The target was a WxL domain-containing protein from Bacillaceae.

Target sequence: MKKLVTVLSVFTLSFGVFASTSFAASETSGTAQFSGGSLNIEVPASTTFTSLQLSGTVQTTTANLDNLTVVDSTGSGNGWNVKVTASPLQRTTDQYTLPENSMRLLAPTVTAGEGSSSESAIVTNGGVIDNSLGVLLLNAPEAEGKGTFNTSFAENALSLTLSPDTALAGEYSTTLTWNVVSGPAN

Starting minibinder sequence: MTAEELLAEMRRLLRELLPDIDFEIEVEDAPDDRWRLKISYSGGRRPAIFELAKDPGDPDFAYFSVENVPDDPDALRVAEARLEAVREIYSQ

Computed backbone of the complex, before any changes:
């Protein structure tokens, strides 16, 4: 049998909006009301580090990350920040856990969407992520960060370094948790 | 384990762990003797895509899966349930 994928066709809802504000007389009575939206994050897709054939030496492997998107449609102007942490790599079969502070993420690049606040105001950082502190990846100051911001990562931006003293063969997993919070981080 | 066996077991485990969520699972072959799974959830939740070894790996190799999750209690609960199901499958 062919793969039966129930593909839900994305259909565009056509908005038959007939209403337009028209100012036809010397007196203007139109008003515009805007309600605030939310602060949203779309995280990268799941990925893998390149597998390692263990060699008895210190080894480094890398992974790629898809883009991360932050949308601030709150209308608040509060700014926002994104922090990322990674759980230590844990072997799936027996929960053997690799040492903390083995995983590093490079600082990303931010691009602002059309009509958004300037991308240049967004502070970016990288660092070691597999500990309780993690990295303050993105920091949008007060009055900044309004609109849509696409965050891209360089090739091999996520890296893992293993010591032969602790590297054991097997299947490992980590979870990266990406936290977006209103307001800049201090 | 065959794709059909993996599908059945993964469904059973996730049904137990996530009784409140409807989901669909797709399984396909992936390179390096692995399965690729896609789990689509009801309610607009982001699908999970991940890989599992068809058999325990080569004794000289290490494989590293990365899950990306927003810091949201519902998303974290769903991700943890999936990881628990995977652990259970590997323990059999």

All structures and binding effects described here were computed, not measured.

## Variant 1

With threonine in place of Tyr63 and serine in place of Phe64, the binder was predicted to bind far less readily than the template (the best design so far, here the starting one). No reliable pose emerged. Both residues lay in the binder's fourth strand, which paired with target strands through backbone hydrogen bonds. Tyr63 had rested against target Ser51 and Glu171, while Phe64 had sat among hydrophobic target residues including Phe49, Leu89 and Tyr172. Small polar side chains probably could not replace those rings.

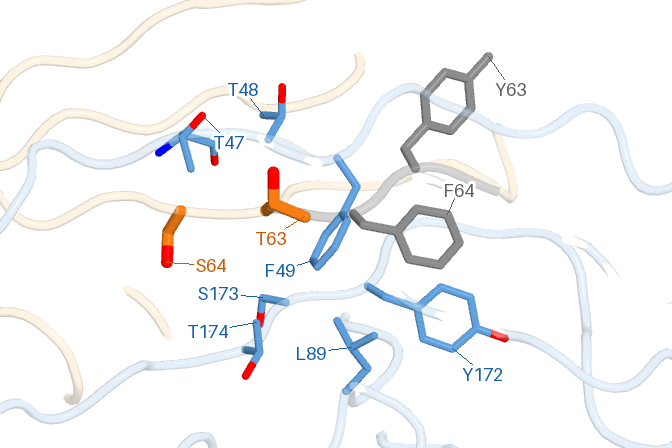
Threonine 63 and serine 64 overlaid on the template's pose near target Phe49 and Tyr172, with old side chains gray, new ones orange and target residues blue. Only one of the repeated predictions is pictured each time, with dashes for its possible hydrogen bonds; the discussion ignores those that don't recur across predictions.

## Variant 2

Following two edits, tryptophan in place of Pro59 and glutamine in place of Ala62, predicted binding was much weaker, with no dependable pose. Pro59, in a loop, had only grazed target Ala169. Ala62, in the fourth strand, had bonded to the backbone of target Leu52 and touched Tyr172. Glutamine may have crowded that spot, though either edit could have been responsible.

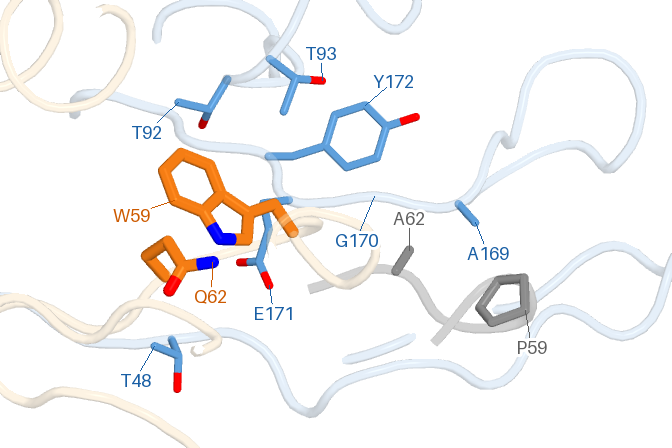
Tryptophan 59 and glutamine 62 overlaid on the template's pose near target Ala169 and Tyr172.

## Variant 3

After leucine was put in place of Glu26, tyrosine in place of Ala62 and leucine in place of Ser65, the modelled hold was far looser than the template's, and placement was uncertain. Glu26, in the first strand, had made no lasting contact. Ser65 had paired with the backbone of target Tyr172 and Thr174. Enlarging two small residues in the pairing strand plausibly obstructed its approach.

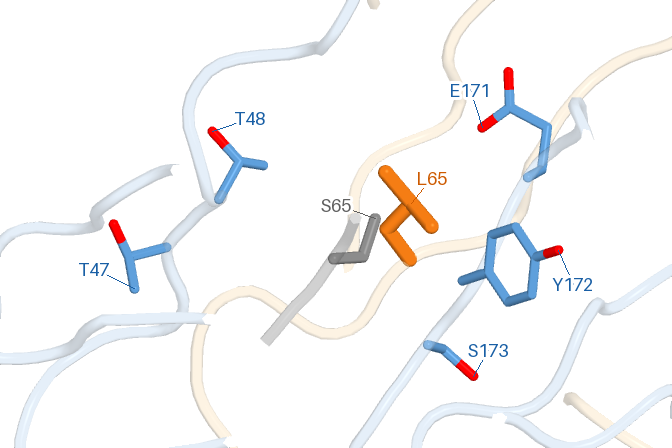
Leucine 65 overlaid on the template's pose near target Glu171, Tyr172 and Ser173.

## Variant 4

Given valine in place of Asn68 and leucine in place of Asp71, the binder was expected to bind far less readily. It found no convincing pose. Asn68, late in the fourth strand, had hydrogen-bonded to target Trp178 and the backbone of Ala45, which valine's side chain cannot do. Asp71, in the next loop, had lain against target Thr177 and Asn179, so the pair stripped polar groups from this end of the interface.

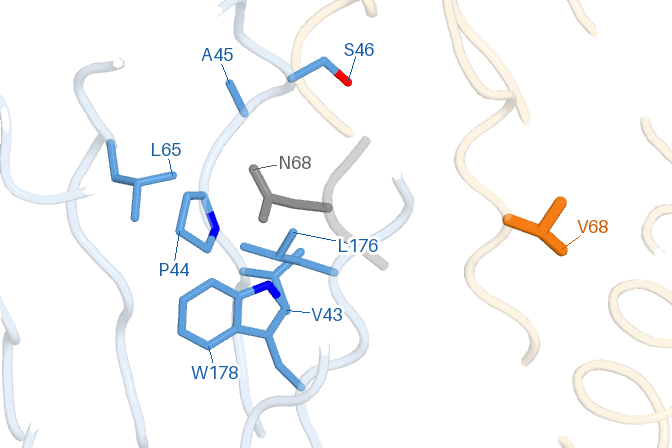
Valine 68 overlaid on the template's pose near target Pro44, Ala45 and Trp178.

## Variant 5

Following glutamine in place of Arg46 and isoleucine in place of Phe64, computed binding was weaker. Gln46, in a loop, kept the hydrogen bond to the backbone of target Val43 but no longer nestled against that residue. Ile64 still reached target Phe49, Leu89 and Leu160, yet lost Leu52, Thr61, Leu162 and Tyr172. This suggested that a smaller hydrophobic side chain underfilled the pocket, although the edit was not tested alone.

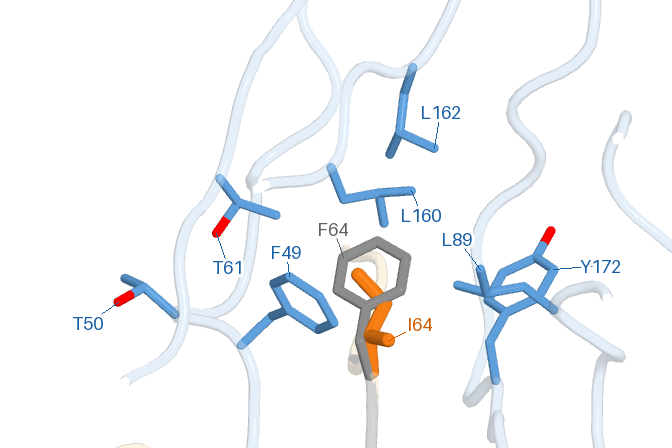
Isoleucine 64 among target Phe49, Leu89, Leu160 and Tyr172.

## Variant 6

After leucine was put in place of Ala53 and glutamate in place of Leu76, the predicted hold was looser than the template's. Leu53, in the third strand, touched target Glu171 as alanine had, and position 76, in the second helix, still only brushed target Thr177. Elsewhere, binder Ile49 lost its hydrogen bond to target Ser46, while binder Asp71 gained one to Asn179. These shifts did not clearly explain the decline.

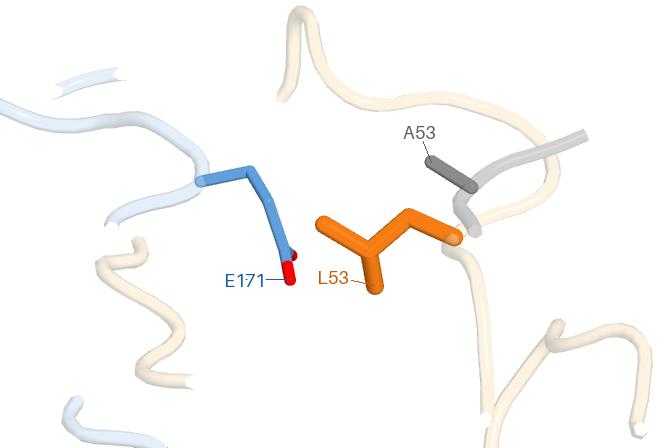
Leucine 53 beside target Glu171.

## Variant 7

With asparagine in place of Asp60, glutamate in place of Ala62 and aspartate in place of Arg87, the binder was predicted to bind far less readily. Its position was unresolved. Asp60, in a loop, had bonded to target Leu54 through its backbone, which asparagine could also do. The likelier costs were a larger, charged residue at 62 and a shorter one at 87, where arginine had reached from the second helix to hydrogen-bond with target Gln90.

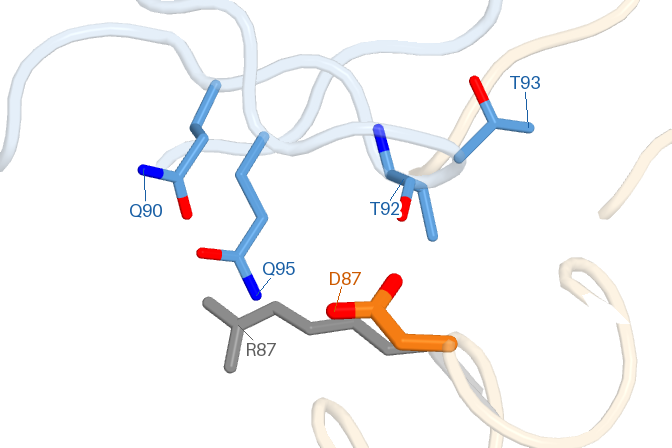
Aspartate 87 overlaid on the template's pose near target Gln90 and Gln95.

## Variant 8

Following proline in place of Tyr63, lysine in place of Ser65 and arginine in place of Tyr90, modelled binding was much weaker, without a trustworthy pose. Tyr63 had formed backbone hydrogen bonds with target Gly170 and Tyr172. Proline lacks an amide hydrogen and probably disrupted that pairing. Lysine also added bulk at 65, and the second helix gave up the ring that had leaned on target Thr92 and Thr93.

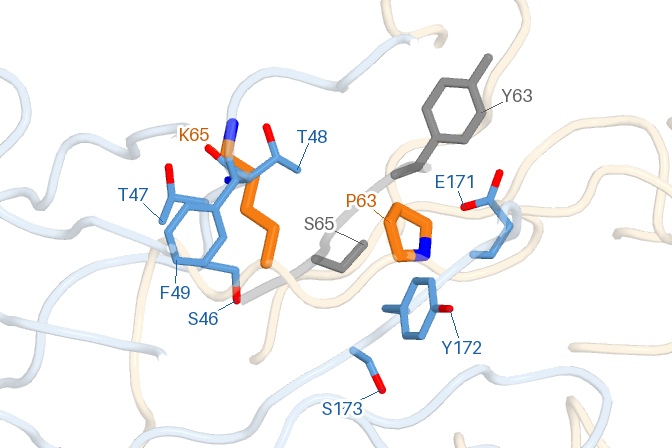
Proline 63 and lysine 65 overlaid on the template's pose near target Glu171, Tyr172 and Ser173.

## Variant 9

After phenylalanine was put in place of Ala62, proline in place of Tyr63 and alanine in place of Pro70, the expected hold was far looser than the template's. No settled pose was found. A bulky ring next to a proline likely distorted the pairing strand, while its far end gave up the proline that had touched target Val43. Every replacement for Ala62 had been larger and had accompanied a steep decline, though always with other edits.

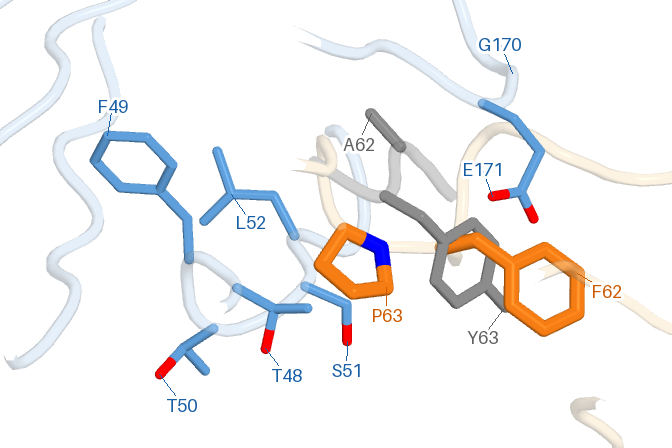
Phenylalanine 62 and proline 63 overlaid on the template's pose near target Leu52, Gly170 and Glu171.

## Variant 10

Carrying tryptophan in place of Glu28, isoleucine in place of Asn68 and tyrosine in place of Asp71, the binder was computed to bind far less readily. Its docking was uncertain. Glu28, in the first strand, had had no stable target partner. As in variant 4, the likely loss was Asn68's hydrogen bonding to target Ala45 and Trp178, but Asp71 had changed both times too.

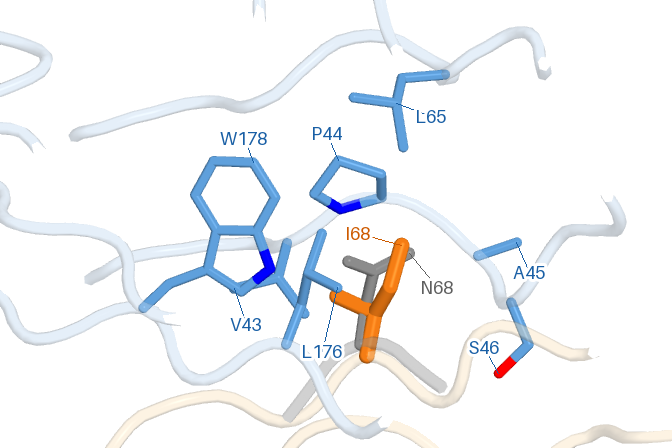
Isoleucine 68 near target Pro44, Ala45 and Trp178.

## Variant 11

Following asparagine in place of Glu26, glutamine in place of Pro59 and valine in place of Ser65, predicted binding was much weaker. Position 26 stayed out of contact, and position 59 still skimmed target Ala169. Val65 kept the backbone pairing and added contact with target Glu171 and Ser173. The contacts did not account for the drop, and showed that touching more of the target need not help.

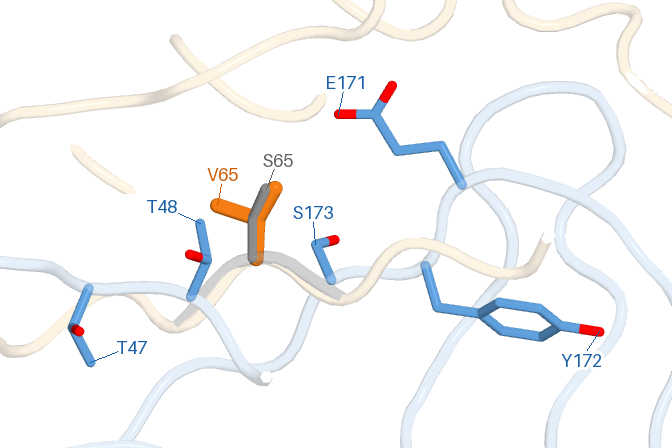
Valine 65 beside target Glu171, Tyr172 and Ser173.

## Variant 12

After asparagine was put in place of Arg34, aspartate in place of Ala53 and histidine in place of Ser65, the modelled hold was far looser than the template's, with no credible pose. Arg34, in the second strand, had formed a salt bridge with target Glu171, which Ala53 had also touched. Removing a positive charge and adding a negative one there may have repelled the glutamate. Position 65 had also grown again.

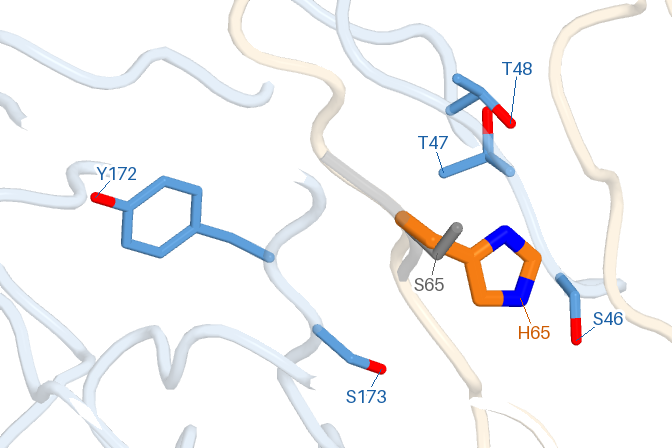
Histidine 65 near target Thr47, Tyr172 and Ser173.

## Variant 13

With lysine in place of Arg46 and leucine in place of Phe61, the binder was predicted to bind far more readily, and this variant became the template. Lys46 traded arginine's contacts with target Val43 for a salt bridge to Glu42. Leu61, at the start of the fourth strand, kept the contact with target Gln53 and the backbone bond to Gly170, but left Leu52.

Elsewhere, binder Asp32 gained hydrogen bonds to target Ser51, and binder Arg34 left Glu171 for the backbone of target Phe49. The new charge pair plausibly helped, but neither edit was isolated.

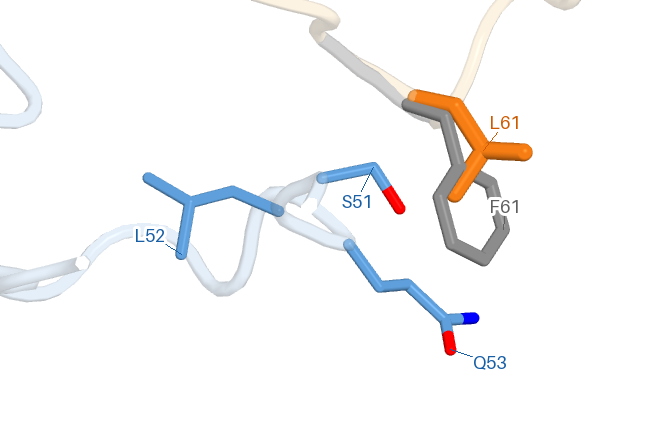
Leucine 61 beside target Ser51, Leu52 and Gln53.

## Variant 14

Following isoleucine in place of Val69 and alanine in place of Pro70, computed binding was much weaker than the new template's. At this end of the fourth strand, Ile69 kept its backbone bonds to target Leu176 and Trp178 and added contact with Thr177. Ala70 only grazed target Val43, where proline had sat snugly, so losing the rigid ring may have loosened the strand's end. The newly gained hydrogen bonds of binder Asp32 and Arg34 also disappeared.

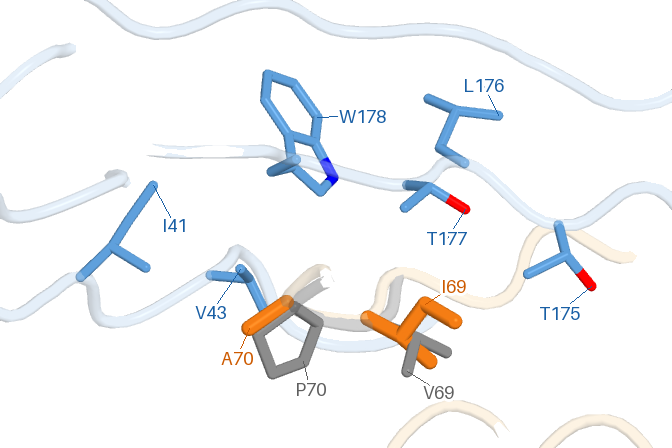
Isoleucine 69 and alanine 70 near target Val43, Thr177 and Trp178.

## Variant 15

After glycine was put in place of Asp33, arginine in place of Lys46 and arginine in place of Tyr90, the predicted hold was looser than the template's. Arg46 kept the salt bridge to target Glu42 and regained the bond to Val43, while Arg90 formed a salt bridge with target Glu171. Loop position 33 made no steady contact, but its neighbours Asp32 and Arg34 lost their hydrogen bonds to the target. Glycine may have made that loop too flexible, since the edited residues' own contacts did not explain the result.

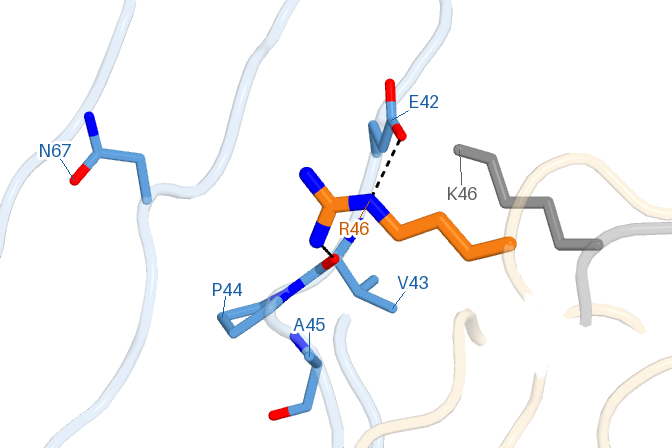
Arginine 46 near target Glu42, Val43 and Ala45.

## Variant 16

With methionine in place of Tyr63 and leucine in place of Ser65, the binder was expected to bind far less readily. Backbone pairing survived at both positions. However, Met63 lost the ring's contacts with target Ser51 and Glu171, and Leu65 touched target Ser173 but lost the hydrogen bond that serine made to Glu171 in this template. Strand pairing alone therefore seemed insufficient.

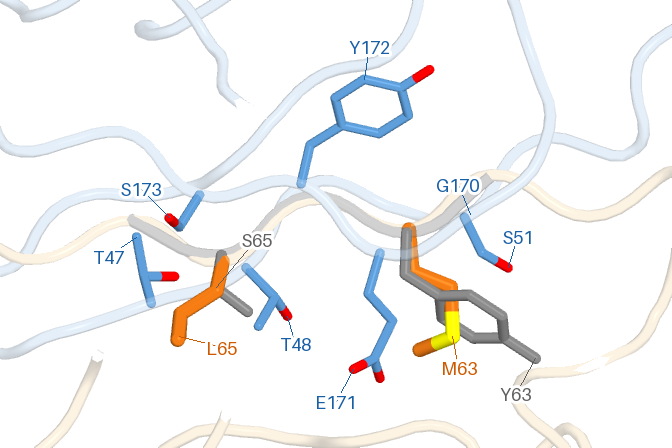
Methionine 63 and leucine 65 near target Ser51, Glu171 and Ser173.

## Variant 17

Following leucine in place of Ile25, methionine in place of Leu61 and arginine in place of Tyr90, predicted binding was stronger, and all three edits were kept. Leu25, in the first strand, made no lasting contact. Flexible Met61 recovered target Leu52 while retaining Gln53. Arg90 moved from target Thr92 to Thr93 and formed a salt bridge with Glu171, although it had also appeared in poorer variants and could not be credited alone.

Binder Lys46 gained a salt bridge to target Asp66 and a hydrogen bond to the backbone of Asn67. Binder Asp32 again lost its bonds to target Ser51, so these were apparently dispensable.

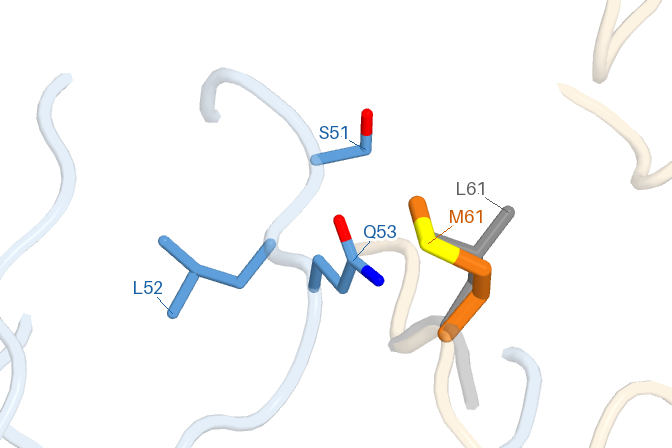
Methionine 61 beside target Ser51, Leu52 and Gln53.

## What the predictions favored

Variant 17 was the best design overall, with a confidently modelled interface and far better predicted binding than the start. It carried Leu25, Lys46, Met61 and Arg90.

Final sequence: MTAEELLAEMRRLLRELLPDIDFELEVEDAPDDRWRLKISYSGGRKPAIFELAKDPGDPDMAYFSVENVPDDPDALRVAEARLEAVREIRSQ

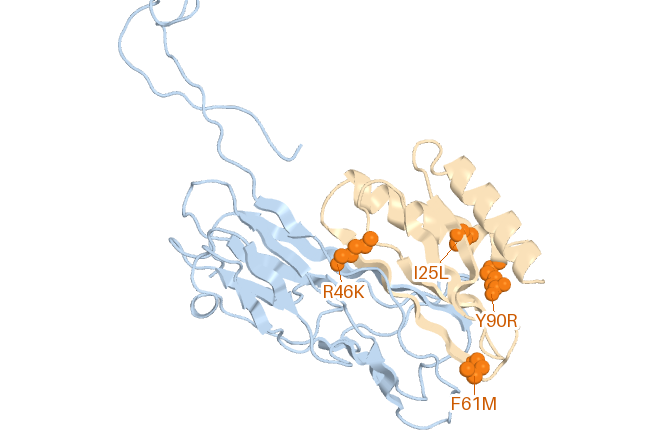
The final complex, with the target pale blue, the binder pale orange and side chains differing from the start as orange spheres.

The predictions favored a binder whose residues 60 to 71 ran between two target segments, pairing by backbone with Thr47 to Leu54 on one side and Gly170 to Trp178 on the other. Because edits always came in groups, the side-chain preferences remained inferences. Binder Phe64 and Val66 supplied the hydrophobic core, with the large ring at 64 apparently needed to fill its pocket. The best designs also kept small residues at 62 and 65, tyrosine at 63, a hydrogen-bonding asparagine at 68, proline at 70 and aspartate at 71.

At the edges, the predictions favored leucine or methionine at binder position 61, lysine at 46 facing target Glu42 and Asp66, and, in the final combination, arginine at 90 facing target Glu171. They disfavored proline at 63, bulk at 62 or 65, a smaller residue at 64, hydrophobic replacements at 68 and 71, and added negative charge beside target Glu171.